# Designing a minibinder for a DUF6166 protein

How does a small protein grip a surface that is part grease and part charge? This site on the DUF6166 domain-containing protein from Salinirubrum litoreum is helical, with valine, alanine and leucine set among threonines, glutamates and arginines. A binder has to cover the nonpolar groups while leaving the charged ones with a partner or with access to water.

Target sequence: MYDENPTHRPPLTGYRGRYAHRHAIVERLPDRTRLSPARSRTLRTHSRGFEWGYAGSGPSQLGLAILLDYTRDEAVALDYYQAFTREVITGLDGTWELSTAEIDTVLRALGVTTPNRVTSRTAQERLDG

Starting binder sequence: QRLEYLLKSYEFYQKVLEIIAEESASSSSSSAAAGKGSKSFEERTLKRAREYLAALLEELEKQ

Predicted complex (target, then binder):
Amino acid sequence: MYDENPTHRPPLTGYRGRYAHRHAIVERLPDRTRLSPARSRTLRTHSRGFEWGYAGSGPSQLGLAILLDYTRDEAVALDYYQAFTREVITGLDGTWELSTAEIDTVLRALGVTTPNRVTSRTAQERLDG
Amino acid sequence: QRLEYLLKSYEFYQKVLEIIAEESASSSSSSAAAGKGSKSFEERTLKRAREYLAALLEELEKQ
């Protein structure tokens, strides 16, 4: 029969960006699977590819792509990617790595609460609930 | 306005530094040391904070 060992990917630990032959490549870590612009471009198109280290359409596409990929929440990604790009992506240079812990810290500083398991009626007590 | 923008960015980086310090204090295990990107992130954050502070001072001194 076939190898039935389920291919369990290790949990995402971050992202790495580099240039190869003048093309920006962004990979998820530790798997080194490529982060494509395609899904983020479907959500909102700024550029065909990724860039970093300045304010512009390439960096905006990257900021949206990372937040969409990390949070898996289109609304959060759309609400916060401009601030994320401006404060984080513009500061990247050359080859870089961003860990999930760093992204979590940035999102907390921007006012995004990480999803928690709600075990009480606290979520129902929110004013917008 | 440029001044409000610079202040907001500076405050953001101050918040990031606070969170880094808080997390270092509460989980002082080698997990932070194993995450070498954490040190690099703190250094980038400090650099950005200094850049925004310098820009703030320049904006205030334009008169």
């Amino acid at each position: 029969m076939y190898d039935e060992n389920p291919t369990h990917r290790p949990p995402l630990t971050g992202y790495r960006g580099r240039y190869a032959h003048r093309h920006a490549i962004v990979e998820r870590l530790p798997d080194r699977t490529r982060l494509s612009p395609a899904r983020s471009r479907t959500l909102r198109t700024h550029s065909r590819g990724f860039e970093w280290g300045y304010a512009g359409s390439g960096p905006s596409q990257l900021g949206l792509a990372i937040l969409l990929d990390y949070t898996r929440d289109e609304a959060v990604a759309l609400d916060y990617y401009q601030a994320f790009t401006r404060e984080v992506i513009t500061g990247l240079d050359g080859t870089w790595e961003l860990s999930t812990a760093e992204i979590d810290t940035v999102l907390r500083a921007l006012g995004v609460t990480t999803p928690n398991r709600v075990t009480s009626r606290t979520a129902q007590e929110r004013l917008d609930g | 306005q440029r001044l409000e923008y610079l202040l907001k960015s500076y405050e953001f980086y101050q918040k990031v530094l606070e969170i880094i310090a808080e997390e270092s204090a509460s989980s002082s295990s080698s997990s932070a040391a194993a995450g070498k990107g954490s040190k690099s992130f703190e250094e980038r954050t400090l650099k950005r904070a200094r850049e925004y502070l310098a820009a703030l001072l320049e904006e205030l001194e334009k008169q």

The binder has 63 residues, so everything numbered 86 or higher here belongs to the target. At the start, binder helix 1 runs from target R86 and E87 across to R108, while helix 2 meets target residues including T90 and E102. Each variant is made from the best design so far, the incumbent. All structures and binding effects come from computation, not from measurement.

1. I20L rearranges a nonpolar side chain in helix 1 that only grazes target T105. Introduced into the starting design, it produces no net change in predicted binding. L20 makes no lasting contact, and the isoleucine probably had little to lose. The starting design remains the incumbent.

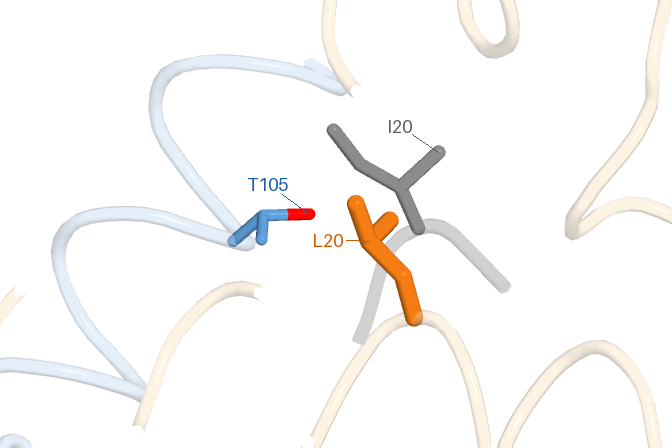
I20L beside target T105, with the old side chain in gray, the new one in orange and the target in blue. Each close-up shows one of several predicted models, with close polar atoms joined by dashes; some don't hold up in repeat predictions, and the text doesn't count them.

2. G37E puts a side chain on a loop glycine that brushes target E102. Relative to the incumbent, this variant is predicted to bind better. E37 hydrogen-bonds to target T105, while binder Y5 loses its hydrogen bond to target R86. A carboxylate is a good acceptor for a threonine hydroxyl, and anchoring the loop seems to outweigh the loss. G37E is carried forward.

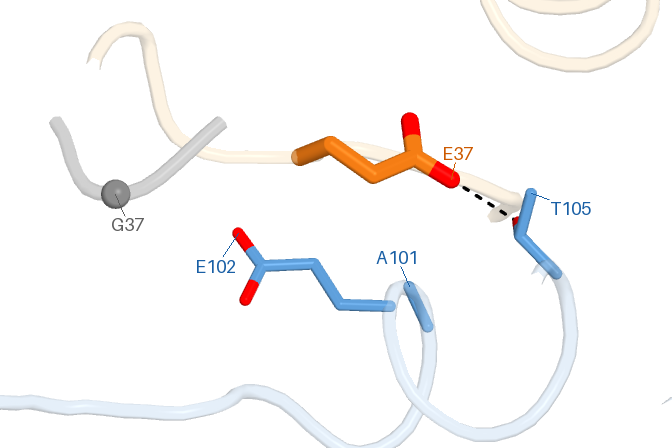
G37E with target A101, E102 and T105, the old binder laid onto the new pose.

3. F12I removes a helix 1 ring that rests against target E87, V106, A109 and L110. The result is a loss in predicted affinity, and F12 stays. The variant cannot be placed reliably on the target, but a shorter, branched side chain plausibly fails to span the patch that the ring covers.

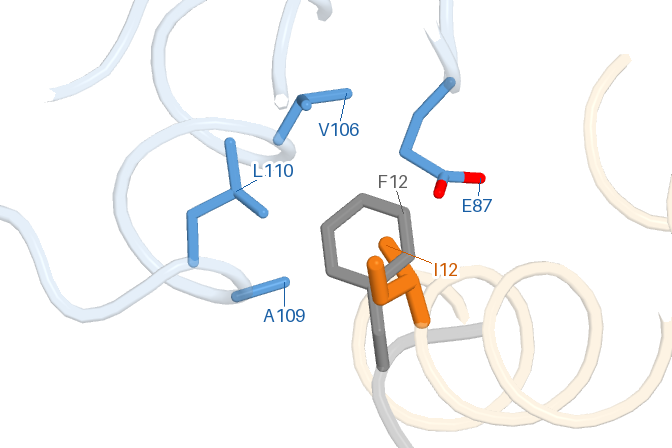
F12I with target E87, V106, A109 and L110.

4. K15M, I19A, G35A and R44K come together. In helix 1, K15 lies against target A109 and I19 against T105 and R108. Loop residue G35 has no stable contact, and R44 in helix 2 skims target G91 and L98. When these edits enter the incumbent, predicted binding is greatly weakened, and none is kept. The binding geometry becomes uncertain. Trimming I19 to a methyl group is a reasonable suspect, though its effect is not isolated.

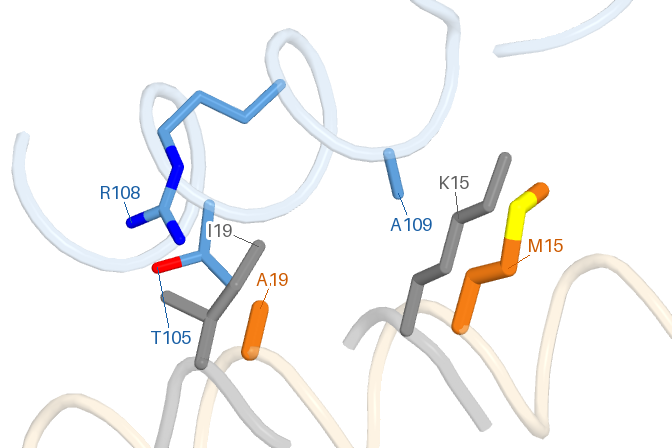
I19A and K15M with target T105, R108 and A109.

5. The next variant combines S9W, I19V, E37Q and F41E. S9 lightly contacts target E87, I19 meets T105 and R108, E37 hydrogen-bonds to T105, and F41 in helix 2 covers E102 and V106. The set is expected to impair binding severely and is dropped. No dependable model of the complex emerges. A glutamate at 41 could repel target E102, and tryptophan may not fit in a serine's space.

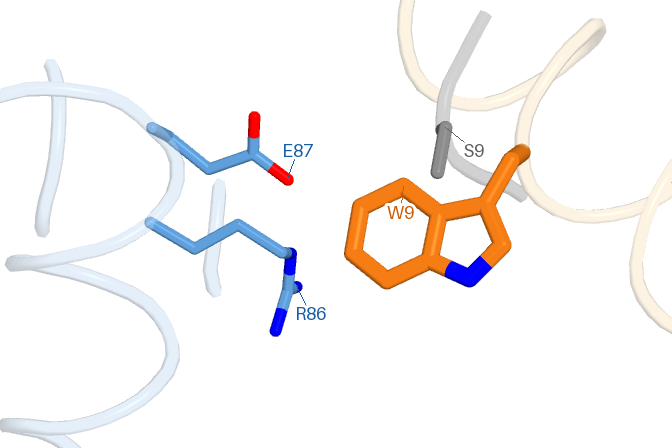
S9W with target R86 and E87, the variant laid onto the earlier design's pose.

6. Y13E, K36F, E37D and R48W alter several polar contacts. Y13 leans on target E87 and hydrogen-bonds to it, loop residue K36 grazes A101, and E37 bonds to T105. From helix 2, R48 hydrogen-bonds to target T90 and the backbone of R86. According to the prediction, this variant binds far worse than the incumbent, which stands. Its contacts are unresolved, but E13 would face another acid, and tryptophan is unlikely to reproduce arginine's hydrogen bonds.

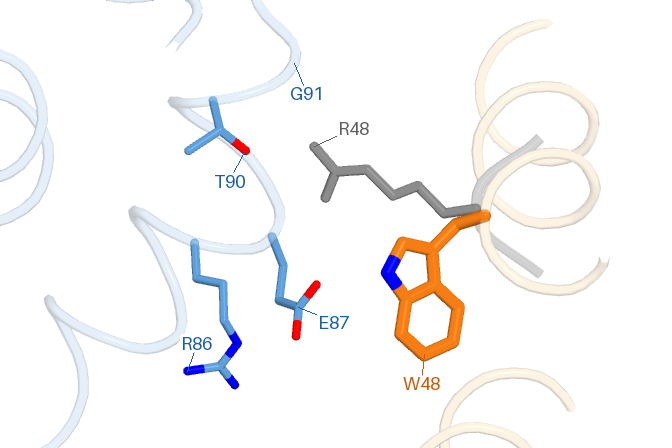
R48W with target R86, E87, T90 and G91, the variant laid onto the earlier design's pose.

7. F12I, V16F, I19A and R48L redistribute bulk along the interface. F12 covers the patch around target V106, V16 and I19 both meet T105, I19 also meets R108, and R48 bonds to R86 and T90. Introduced into the incumbent, they produce a large loss in computed binding and are discarded. No clear docking arrangement remains. F12I is already unfavorable alone, and lost packing at 19, lost hydrogen bonds at 48 or crowding at 16 may add to the damage.

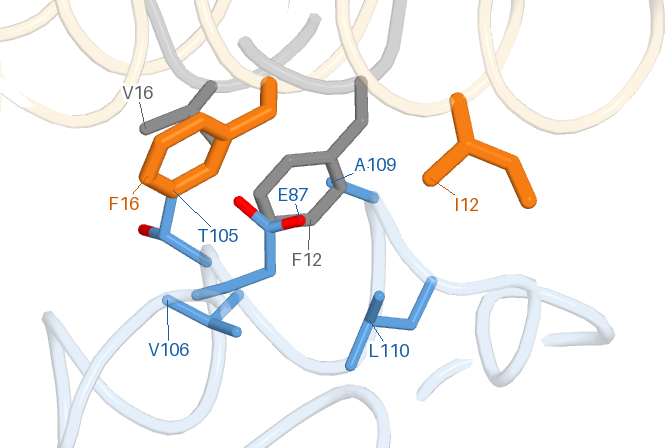
F12I and V16F with target E87, T105, V106, A109 and L110.

8. K8Q, Y13F and E23D in helix 1 join L57I in helix 2. K8 and L57 have no steady partners, Y13 lies against and hydrogen-bonds to target E87, and E23 forms a salt bridge with target R108. Relative to the incumbent, this variant is predicted to bind better, and all four edits are carried forward. Q8 gains a hydrogen bond to target R86, F13 only brushes E87, D23 keeps the salt bridge, and I57 stays off the target. A neutral amide may suit the nearby arginine better than lysine does, but the credit cannot be divided.

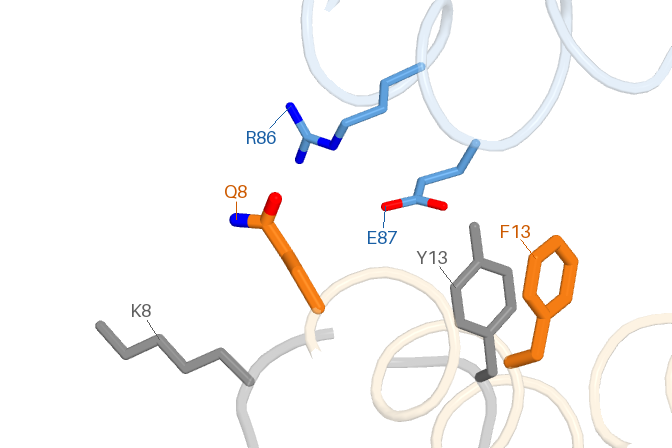
Y13F and K8Q with target R86 and E87.

9. Q8D, I19W, D23E and R44Y each change a contact residue. Q8 bonds to target R86, I19 sits against T105, R108 and A109, and D23 and R44 form salt bridges with R108 and E102, respectively. Predicted affinity falls sharply, so the incumbent holds. The model offers no trustworthy contacts to explain this. One possibility is that tryptophan is too large for the place isoleucine occupies.

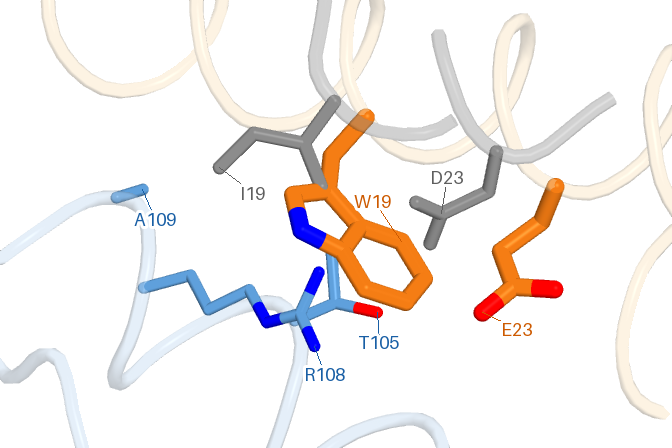
I19W and D23E with target T105, R108 and A109.

10. S9N and I20T both fall in helix 1, where S9 now hydrogen-bonds to target E87 and I20 just reaches T105. When they are introduced, modelled binding is much weaker, and the pair is rejected. With the binder's placement uncertain, the cause is too. Asparagine may miss serine's hydrogen-bond geometry, or the polar threonine may unsettle the binder's own packing.

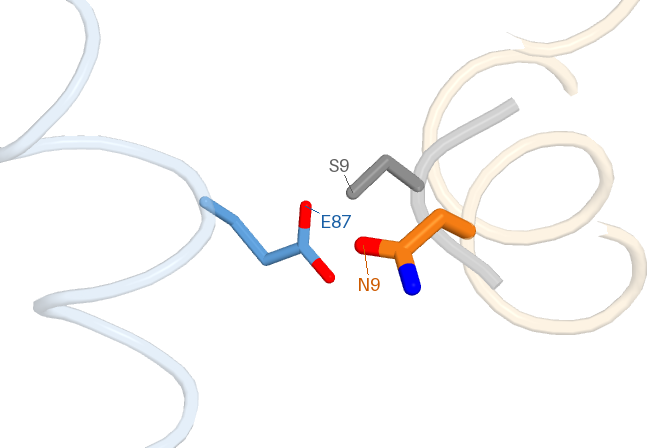
S9N with target E87.

11. Y5F, S9F, F12M and F41E span both helices. Y5 rests on target R86, S9 bonds to E87, F12 covers the nonpolar patch, and F41 lies over E102 and T105. Together they are predicted to impair binding badly, and none survives. The complex is too uncertain to read for contacts. Likely costs include losing the serine hydroxyl and the rings at 12 and 41, and again bringing an acid toward target E102.

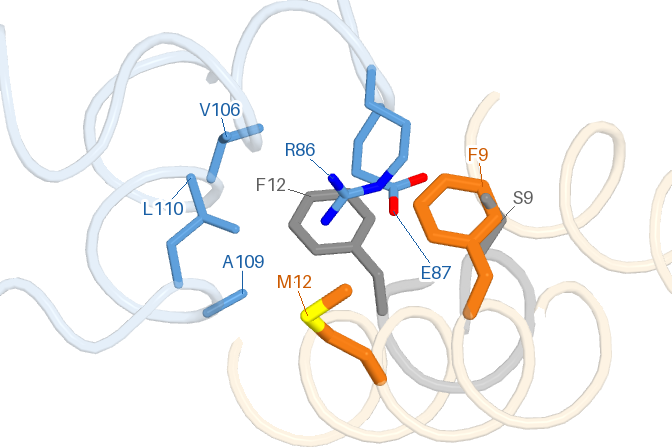
F12M and S9F with target R86, E87, V106, A109 and L110, the variant laid onto the earlier design's pose.

12. F13M and F41H replace two phenylalanines, the first in light contact with target E87 and the second pressed against E102 and T105. According to the prediction, the variant binds far worse than the incumbent, so both residues stay. There is no reliable bound structure. Histidine keeps a ring but is smaller and more polar, which may not suit position 41, although F13M could also be responsible.

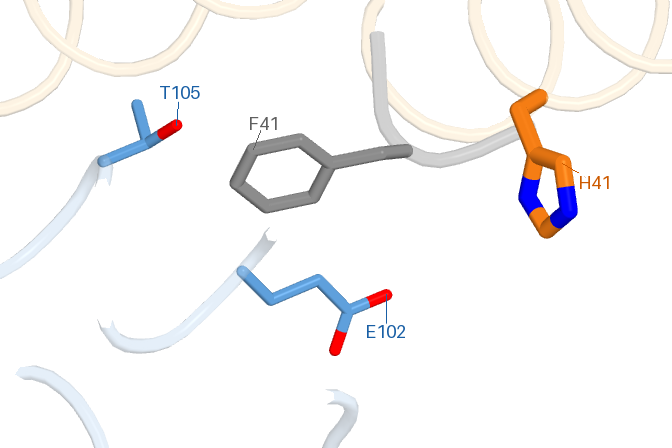
F41H with target E102 and T105, the variant laid onto the earlier design's pose.

13. K15R and R44K exchange one positive residue for another at two positions. K15 lies against target A109, and R44 has a salt bridge with target E102. Introduced into the incumbent, the pair produces a gain in predicted binding and is carried forward. R15 still rests on A109, while K44 has no persistent contact. These contacts do not explain the gain, though arginine's broader tip might cover the target's surface better.

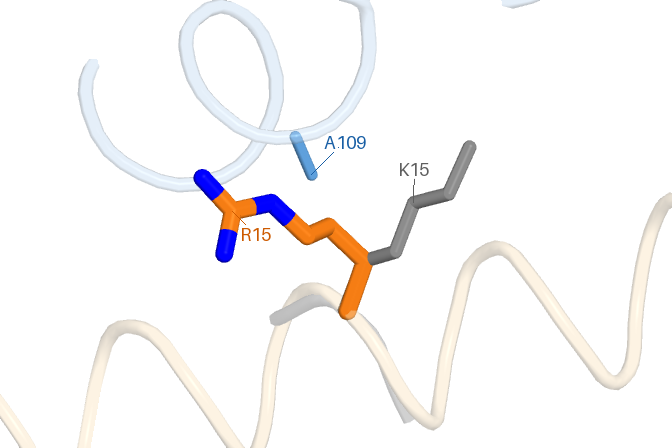
K15R with target A109.

14. I19E, I20F, D23E and F41L surround target T105. I19 meets T105, R108 and A109, I20 grazes T105, D23 pairs with R108, and F41 covers E102 and T105. Relative to the incumbent, this variant is expected to bind far worse, and it is set aside. Its position on the target is unsettled. Even with R108 nearby, a glutamate at 19 may pay too much to shed its water, and the other edits may contribute.

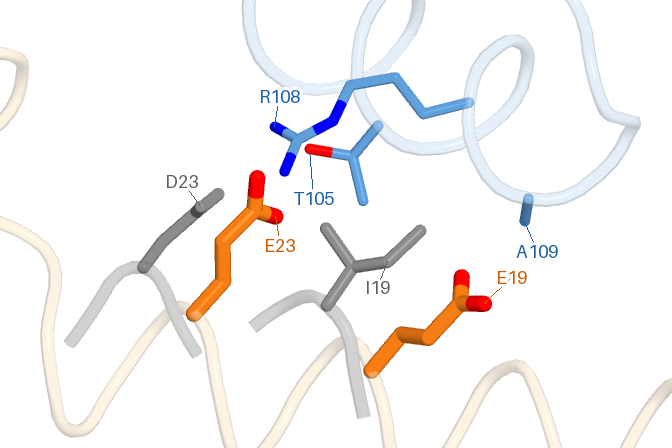
I19E and D23E with target T105, R108 and A109, the variant laid onto the earlier design's pose.

15. F12M, now alone, puts a flexible chain in place of the ring that contacts target E87, V106, A109 and L110. The outcome is a large loss in predicted affinity, and F12 is retained. M12 still reaches E87, A109 and L110, but no longer V106. Taken with F12I, this suggests that being nonpolar is not enough here, and that the patch favors phenylalanine's broad, rigid shape.

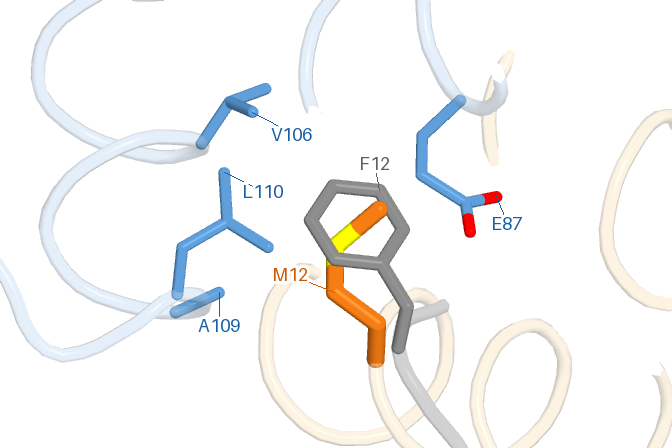
F12M with target E87, V106, A109 and L110.

16. Q14L and I20L in helix 1 arrive with K39E in the loop and E51G in helix 2. Of the old residues, only I20 has even a light steady contact, with target T105. When the four are introduced, predicted binding is improved, and all are carried forward. L20 now sits against T105, while the others remain off the interface. Because I20L alone made no difference in variant 1, either its value depends on the surrounding edits or the other three help indirectly.

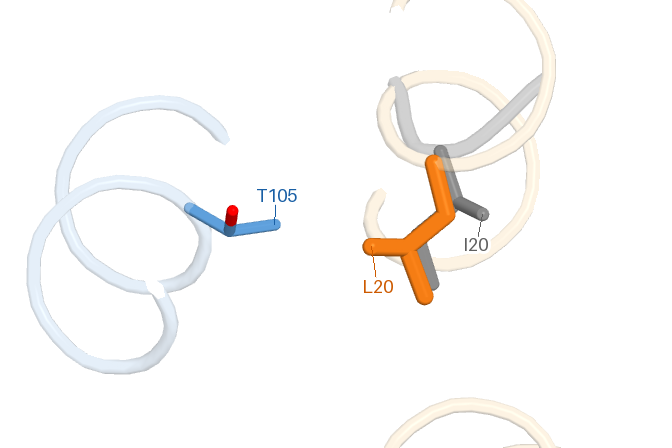
I20L with target T105.

17. F13Y, R15F, V16E and F41D come next. F13 now rests against target E87 and R15 against A109, V16 skims T105 and A109, and F41 covers E102 and T105. The combination is predicted to impair binding greatly and is not kept. The model cannot settle on a bound arrangement. Two new acids on a largely nonpolar face, close to target E102, are a plausible cause.

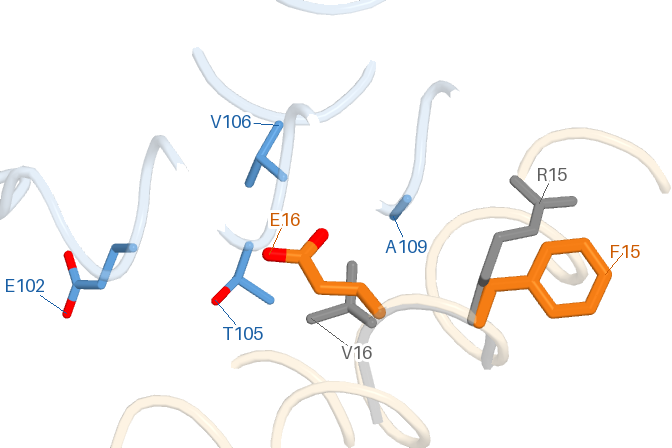
R15F and V16E with target E102, T105, V106 and A109, the variant laid onto the earlier design's pose.

18. S9V, F12W, I19L and F41K change, in turn, the hydrogen bond to target E87, the ring over V106 and L110, the packing at R108 and A109, and the ring over E102 and T105. According to the prediction, the variant binds far worse than the incumbent, which stays. No credible contacts are available. Tryptophan may overfill position 12, and any attraction between K41 and target E102 appears unable to rescue the set.

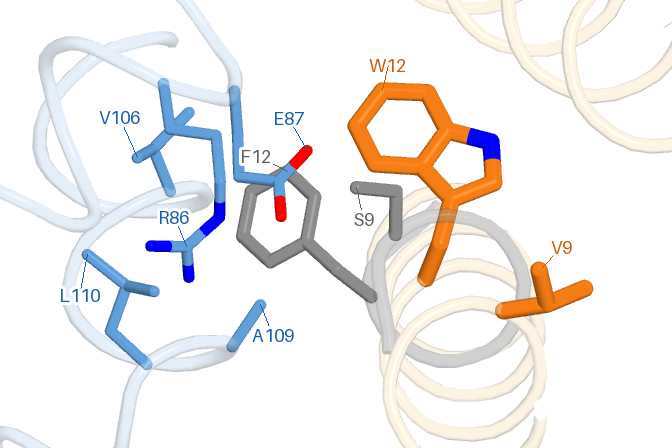
F12W and S9V with target R86, E87, V106, A109 and L110, the variant laid onto the earlier design's pose.

19. K44R restores the original arginine in helix 2, where the lysine has no regular partner on the target. Introduced into the incumbent, it produces no net change in computed binding, so K44 remains. R44 does recover the salt bridge with target E102, but such a pair may barely repay the cost of displacing water and fixing flexible side chains. This points to K15R as the likelier source of the gain in variant 13, although the background has since changed.

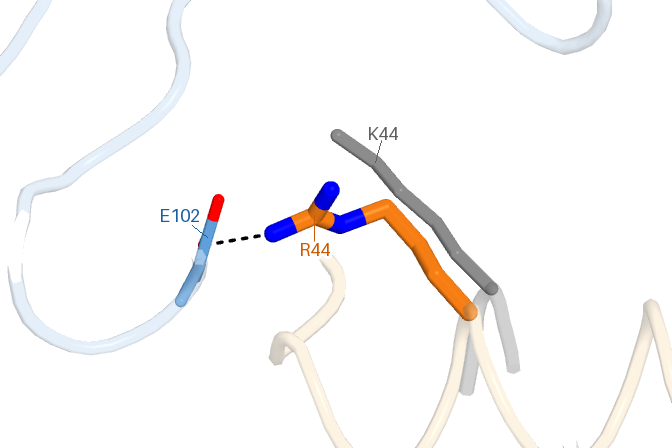
K44R with target E102.

The best design overall is variant 16, which is predicted to bind far better than the start and has a confidently modelled interface. It carries K8Q, Y13F, Q14L, K15R, I20L, E23D, G37E, K39E, R44K, E51G and L57I.

Final binder sequence: QRLEYLLQSYEFFLRVLEILAEDSASSSSSSAAAGKESESFEEKTLKRARGYLAALIEELEKQ

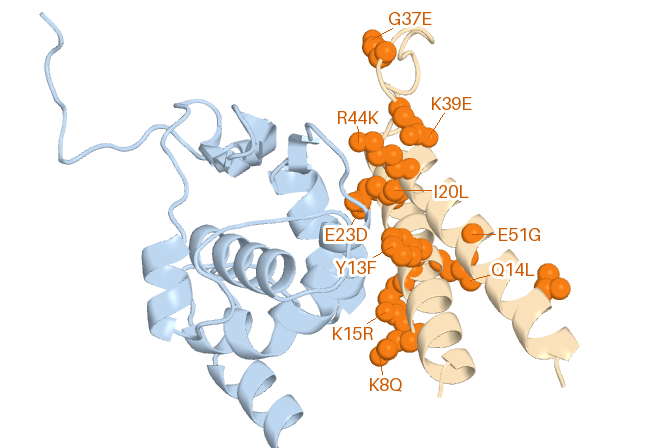
The final complex, with the target in pale blue, the binder in pale orange and the side chains that differ from the start as orange spheres.

What does this target want from a binder? The predictions favor a closely fitted nonpolar center. The clearest case is phenylalanine at binder position 12, over target E87, V106, A109 and L110, where isoleucine and methionine each do worse as single edits. They also favor isoleucine at 19, against target T105, R108 and A109, and phenylalanine at 41, over E102 and T105, though these two are only ever changed alongside other residues. Binder F13, R15 and L20 extend the packing onto target E87, A109 and T105, respectively.

Around that center, the favored design supplies polar partners: a small hydroxyl at 9 for target E87, an acid at 23 for R108, and an arginine at 48 for the backbone of E87. Glutamate at loop position 37 improves predicted binding when introduced, although its hydrogen bond is not among the final contacts. The salt bridge from position 44 appears optional.

The predictions argue against charges at binder positions 16, 19 and 41, large changes of size at 19, bigger side chains at 9 and nonpolar replacements at 48. Those warnings all come from combined edits, so they are less certain than the advice to keep F12.